# Exploring mutations in a nanobody against a bacterial metal-binding protein

The target is a metal-binding protein from Endozoicomonas montiporae.

Target sequence: MQDSIHGHNVLNLIREHNQPVNIDELLTAISQHFGTESRFHTCSAEGLSADQLVELFLAKGKLVLENEQIHFVGCRCKH

Starting nanobody, numbered sequentially along the chain: DVQLQASGGGSVQAGGSLRLSCVASQNVVENYVMGWYRQVPGSQRERVALIHGDHTLYAGSVEGRFTISRDNAKNSIYLQMNNLKPEDSAVYYCRATYDEVYWGQGTQVTVSS

Backbone model:
Amino acid sequence: MQDSIHGHNVLNLIREHNQPVNIDELLTAISQHFGTESRFHTCSAEGLSADQLVELFLAKGKLVLENEQIHFVGCRCKH
Amino acid sequence: DVQLQASGGGSVQAGGSLRLSCVASQNVVENYVMGWYRQVPGSQRERVALIHGDHTLYAGSVEGRFTISRDNAKNSIYLQMNNLKPEDSAVYYCRATYDEVYWGQGTQVTVSS
Repeated sequence: MQDSIHGHNVLNLIREHNQPVNIDELLTAISQHFGTESRFHTCSAEGLSADQLVELFLAKGKLVLENEQIHFVGCRCKH
Repeated sequence: DVQLQASGGGSVQAGGSLRLSCVASQNVVENYVMGWYRQVPGSQRERVALIHGDHTLYAGSVEGRFTISRDNAKNSIYLQMNNLKPEDSAVYYCRATYDEVYWGQGTQVTVSS
């Protein structure tokens, strides 16, 4: 059984990418880096898939959805 | 805990329309990432549409045919499905995400040719 991966590792991957991507490209990149069967956790949730983790980051404002692309931000932006 | 109740599924001929509804037990639809997913037997659930704030996202296979919307006063989201195709047949689930992920019960959509 593979250990669960903390979500900050995924945020670091996205930050290093340093440009917006569509959600499917982002999920593919996460899968390629960490493995297709990897599970993720945060302080508030366990057993997350990559898509669930990305949505959690959107809800928390660490990522922003705009024009069907995902943008990395350190805080929520309302532009 | 957030509870989600999806409804509005049914049987329809290809080219037809259906409107799905998902009612949340709490005032969550304004601030959460809300979405619709679908699943055919033997496959993973796939993302159909998401809404967060004023931004929406659609799977390429449904873009231009499906519209996600929300009504904050009714704690609800909707999925208007137009020009339905047999490949849209699936169980449709709503999902709400903030600190945790909450799923609704599915509603069956069946599109016959």

All structures and mutation effects here are inferred from computational predictions rather than measured.

## Trial 1: Y58S/Y98L/D99V

In the nanobody's CDR3, Y98 rests against target A59 and K60, while D99 forms a salt bridge with K60 and a backbone hydrogen bond to target S44. Y58, in CDR2, grazes target E68.

The modelled interface deteriorates sharply, and the starting design is kept. No reliable pose emerges. Losing an aromatic ring and an acid beside target K60 may matter, but their effects cannot be separated.

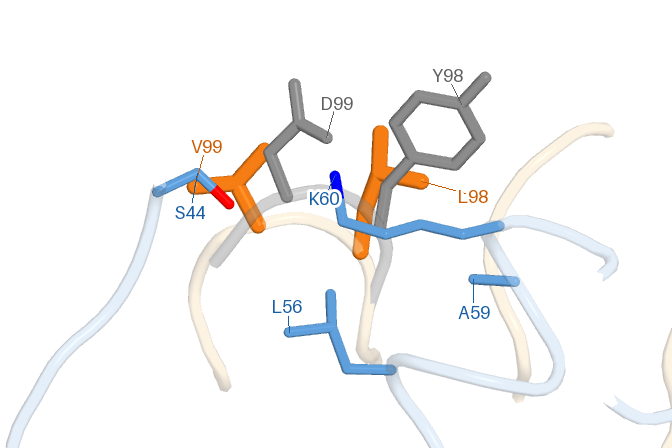
D99V and Y98L near target S44, A59 and K60, with old side chains gray, new ones orange and target residues blue. Each close-up shows one of several predicted models, with close polar atoms joined by dashes; the text counts only contacts that most of the models share.

## Trial 2: L57G/Y98F/E100D

L57 in CDR2 lies against target I23, L65 and E68. In CDR3, Y98 meets target A59 and K60, and E100 brushes target S44.

A large deterioration follows, with no dependable placement of the nanobody. Y98F and E100D are conservative, so suspicion falls on glycine, which removes the side chain covering a hydrophobic patch.

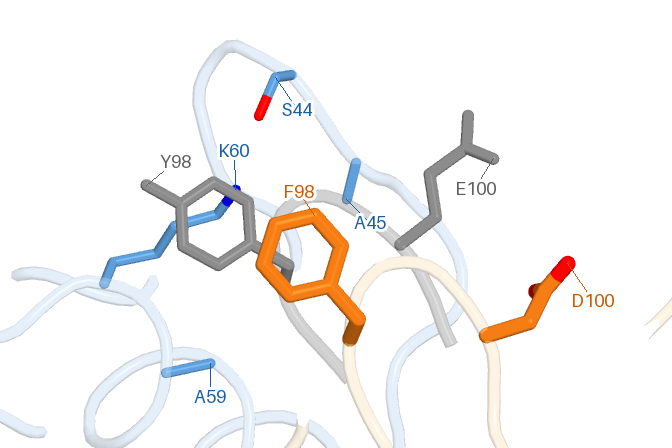
Y98F and E100D beside target S44, A45, A59 and K60.

## Trial 3: H55E/Y58D/Y98A

H55 in CDR2 contacts target L65 and E66, binder Y58 skims target E68, and binder Y98 leans on target A59 and K60.

The modelled interface deteriorates, so the starting design stays. Binder E55 keeps histidine's contacts and adds a hydrogen bond to the backbone of target N67. However, D58 puts negative charge near target E68, and A98 hardly reaches target L56 and A59. These costs may outweigh both the new bond and the relief of repulsion between binder E63 and target E68.

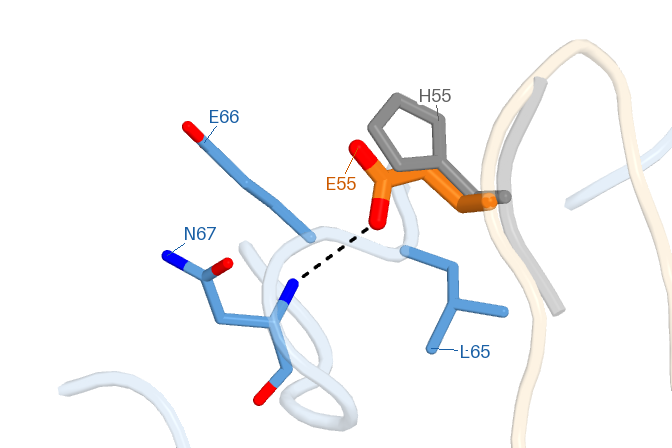
H55E alongside target L65, E66 and N67.

## Trial 4: V33A/Y98D/E100R

V33 in CDR1 sits against the target helix at E55, L58 and A59. Binder Y98 covers target A59 and K60, while E100 lightly touches target S44.

The modelled interface deteriorates greatly, leaving no trustworthy pose. Shrinking V33 and removing the Y98 ring plausibly strips packing from the helix, though the charge reversal at 100 could contribute.

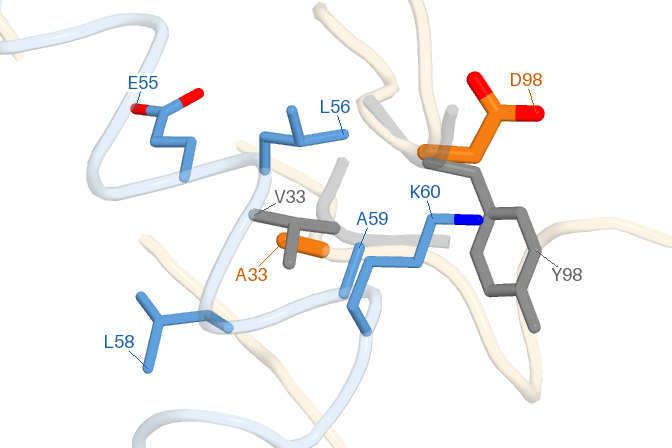
V33A and Y98D with target E55, L58, A59 and K60.

## Trial 5: V28I/L50I

V28 in CDR1 has no consistent contact with the target. L50 in CDR2 presses against target E55.

The modelled interface improves, and both mutations enter the best design so far. I28 still makes no lasting contact, whereas I50 now meets target L65. A hydrophobic partner may suit this side chain better than glutamate, although an indirect effect of I28 remains possible.

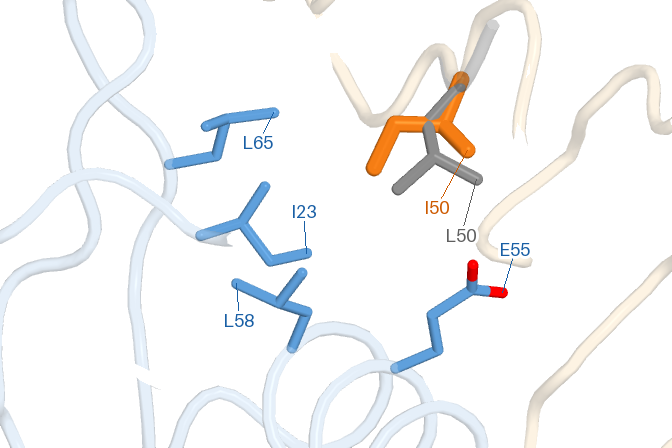
L50I among target I23, E55, L58 and L65.

## Trial 6: I50D/H55M/D99S

Binder I50 and H55 both contact target L65; H55 also hydrogen-bonds to its backbone and touches target E66. Binder D99 engages target S44 and K60.

Compared with the best design so far, the modelled interface deteriorates severely, and the pose becomes uncertain. Aspartate is probably costly to bury beside leucine, and methionine cannot reproduce histidine's side-chain hydrogen bonding.

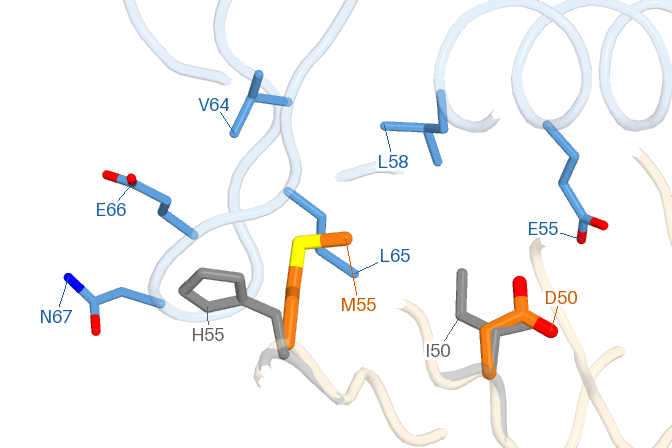
H55M and I50D, laid onto the earlier design's pose, near target E55, L58, L65 and E66.

## Trial 7: N31E/H55N/E100G

N31 in CDR1 makes no regular contact. Binder H55 bonds to the target's L65 backbone and lies against L65 and E66, while binder E100 grazes target S44.

This combination improves the modelled interface and is carried forward. N55 preserves the hydrogen bond and packing at target L65, E31 brushes target A59, and G100 skims target A45 and L56. Asparagine may supply the bond more compactly, or glycine may ease the CDR3 turn, but the contacts single out neither.

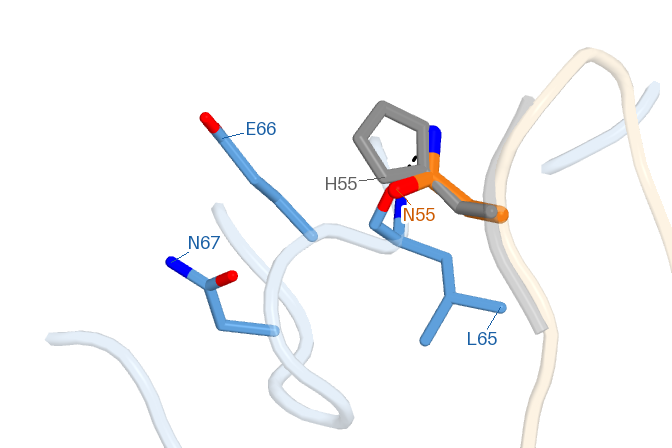
H55N next to target L65, E66 and N67.

## Trial 8: G100Y/V101W

In CDR3, G100 only just reaches target A45 and L56, and V101 rests on target Q52.

The result is a steep deterioration, without a credible pose. Two bulky aromatic side chains may need more room than this part of the interface offers.

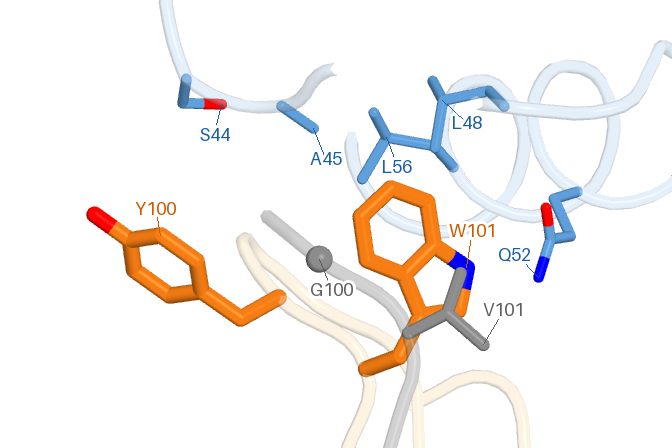
V101W and G100Y near target A45, L48, Q52 and L56.

## Trial 9: N55V/Y58F/D99F

Binder N55 hydrogen-bonds to the backbone of target L65, and Y58 brushes target E68. Binder D99 now retains only its backbone bond to target S44.

Here the modelled interface deteriorates markedly, and new contacts cannot be assigned. Valine lacks asparagine's hydrogen-bonding amide, and phenylalanine might displace the backbone at 99.

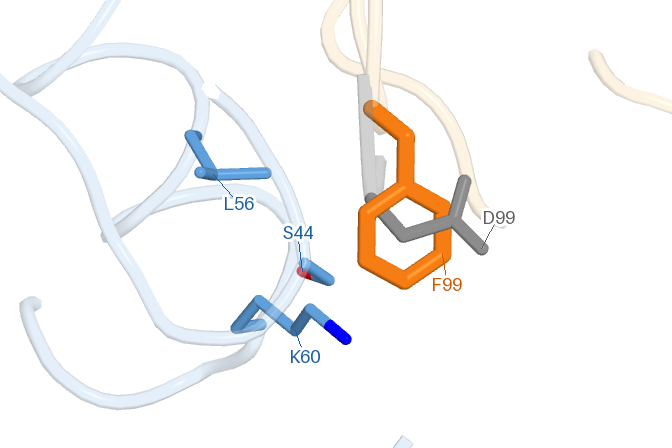
D99F with target S44, L56 and K60.

## Trial 10: V33L/I50R/T56L

Binder V33 fits against target E55, L58 and A59, and I50 against target L65. T56 in CDR2 makes glancing contact with target L65 and E68.

The modelled interface deteriorates heavily, with no convincing arrangement of the pair. Leucine could crowd the helix, while arginine would bring bulk and charge to a hydrophobic contact.

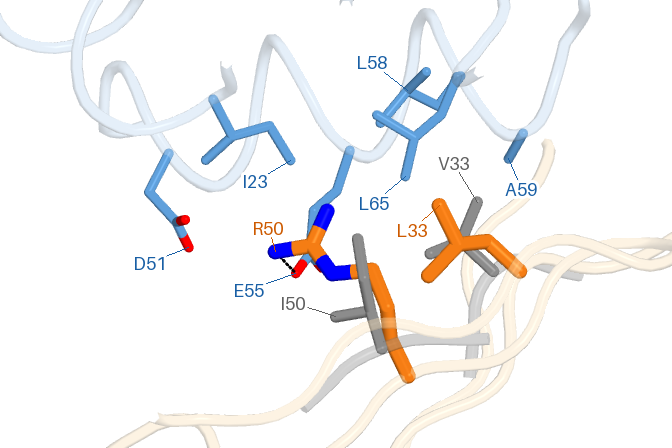
V33L and I50R among target E55, L58, A59 and L65.

## Trial 11: T56I/T97N

Binder T56 skims target L65 and E68. T97 in CDR3 hydrogen-bonds to target E55 and nestles against both that residue and target L56.

Together the mutations cause a large deterioration and leave the pose unresolved. Asparagine can still form hydrogen bonds, so threonine's compact, branched shape may be what is missed, though T56I could share the blame.

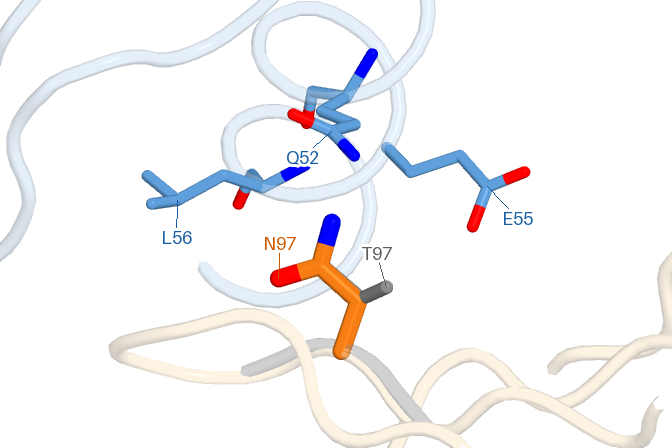
T97N, laid onto the earlier design's pose, beside target Q52, E55 and L56.

## Trial 12: V29Y/G53K/T97V

Neither V29 in CDR1 nor G53 in CDR2 consistently touches the target. Binder T97 lies against target E55 and L56, hydrogen-bonding to the former.

The modelled interface improves, making this the best design so far. V97, shaped much like threonine, keeps the packing without the hydrogen bond, while Y29 and K53 form no persistent contacts. Binder H52 gains packing and a hydrogen bond to the backbone at target L58. Meanwhile, binder Y98 loosens from target A59 and K60, and framework R47 loses a salt bridge with target D51. The nanobody seems to settle differently, which any of the mutations could cause.

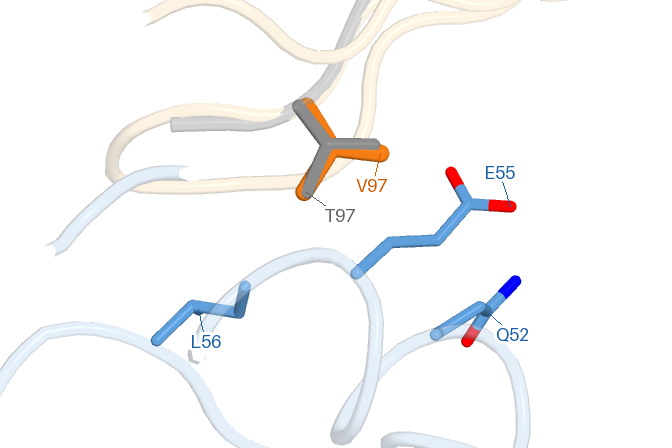
T97V beside target Q52, E55 and L56.

## Trial 13: N55R/R95I/Y98R

R95 in CDR3 forms salt bridges with target D51 and E55. Binder N55 bonds to the target's L65 backbone, and Y98 now just grazes target L56, A59 and K60.

The modelled interface deteriorates, and the mutations are dropped. R55 loses the hydrogen bond but contacts target L65 and pairs with target E66. R98 stays peripheral, and I95 scarcely reaches target E55. Among other shifts, binder R47 regains target D51, while H52 loses its hydrogen bond and V101 its packing. Removing the positive charge that faced the helix's acids is probably the main cost.

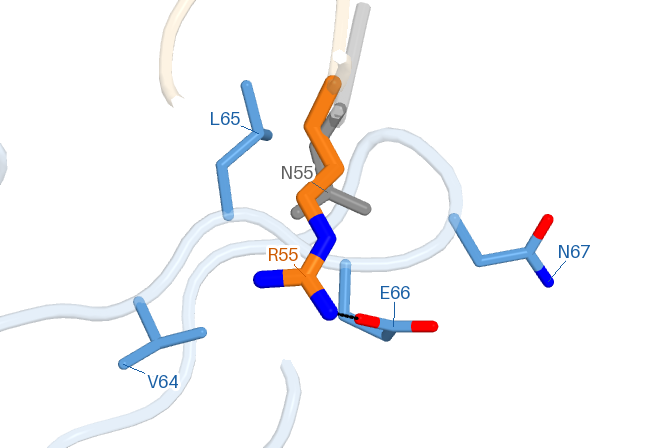
N55R near target V64, L65, E66 and N67.

## Trial 14: I50K/V97H/V101T

Binder I50 now lightly touches target E55 and L65. V97 sits against target E55 and L56, and V101 against target Q52.

A severe deterioration results, and the nanobody cannot be placed reliably. Each mutation makes an aliphatic side chain polar or charged, which likely undermines packing; histidine may also be too large.

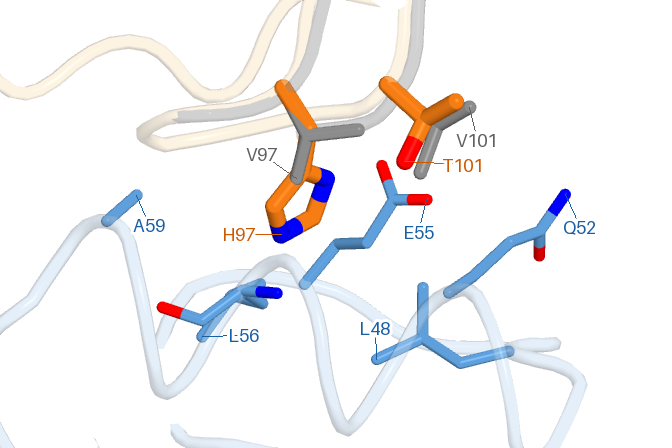
V97H and V101T, laid onto the earlier design's pose, near target Q52, E55 and L56.

## Trial 15: N55I/V97D/Y98D

Binder N55 holds the backbone of target L65, V97 contacts target E55 and L56, and Y98 brushes target L56, A59 and K60.

The modelled interface deteriorates drastically, giving no clear pose. Aspartate at 97 would probably repel target E55, and isoleucine at binder position 55 cannot offer a side-chain hydrogen bond.

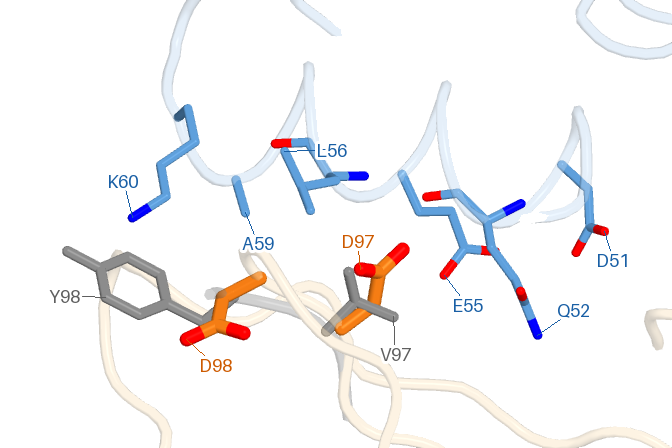
V97D and Y98D, laid onto the earlier design's pose, with target E55, L56, A59 and K60.

## Trial 16: N55R/T56N/Y58Q

Within CDR2, N55 contacts target L65 and bonds to its backbone, T56 grazes target L65 and E68, and Y58 skims E68.

The modelled interface is essentially unchanged, so the best design so far stands. R55 keeps the packing without the hydrogen bond, N56 remains marginal, and Q58 has no regular partner. Binder H52 also loses its packing against target L58. This edge of CDR2 appears to tolerate these polar replacements, and the hydrogen bond at 55 seems dispensable here.

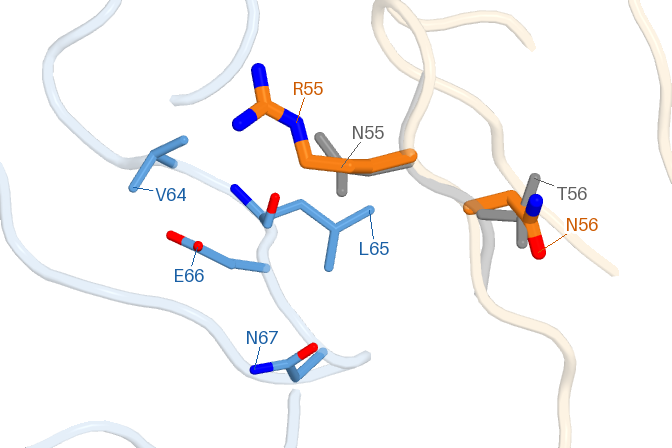
N55R and T56N alongside target V64, L65, E66 and N67.

## What this target wants from a binder

The overall best design comes from trial 12 and carries V28I/V29Y/N31E/L50I/G53K/H55N/T97V/E100G. Its modelled interface is greatly improved over the start, and is predicted with moderate confidence.

Final sequence: DVQLQASGGGSVQAGGSLRLSCVASQNIYEEYVMGWYRQVPGSQRERVAIIHKDNTLYAGSVEGRFTISRDNAKNSIYLQMNNLKPEDSAVYYCRAVYDGVYWGQGTQVTVSS

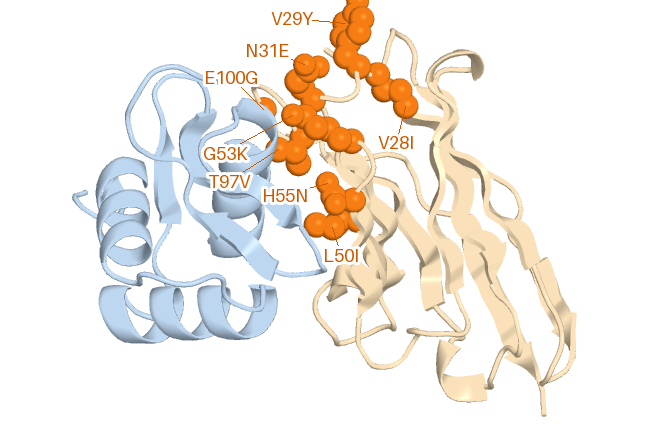
The final complex, with the target pale blue, the binder pale orange and side chains that differ from the start as orange spheres.

The predictions favor charge complementarity and compact packing along the target helix. Binder R95 pairs with target D51 and E55, and framework Y37 hydrogen-bonds to E55. Valines at binder positions 33, 97 and 101 fit against the helix, while H52 bonds to the backbone of target L58 and the D99 backbone to target S44.

Around target I23 and L65, they favor aliphatic side chains at binder positions 50 and 57 and a polar one, such as asparagine, at 55. Framework R47 supplies a positive partner for target D24.

They disfavor charge at binder position 50, larger polar or acidic residues at 97, hydrophobic residues at 55, paired aromatics at 100 and 101, and replacement of V33, L57, R95 or D99. Because every trial combines mutations, each of these preferences is an inference.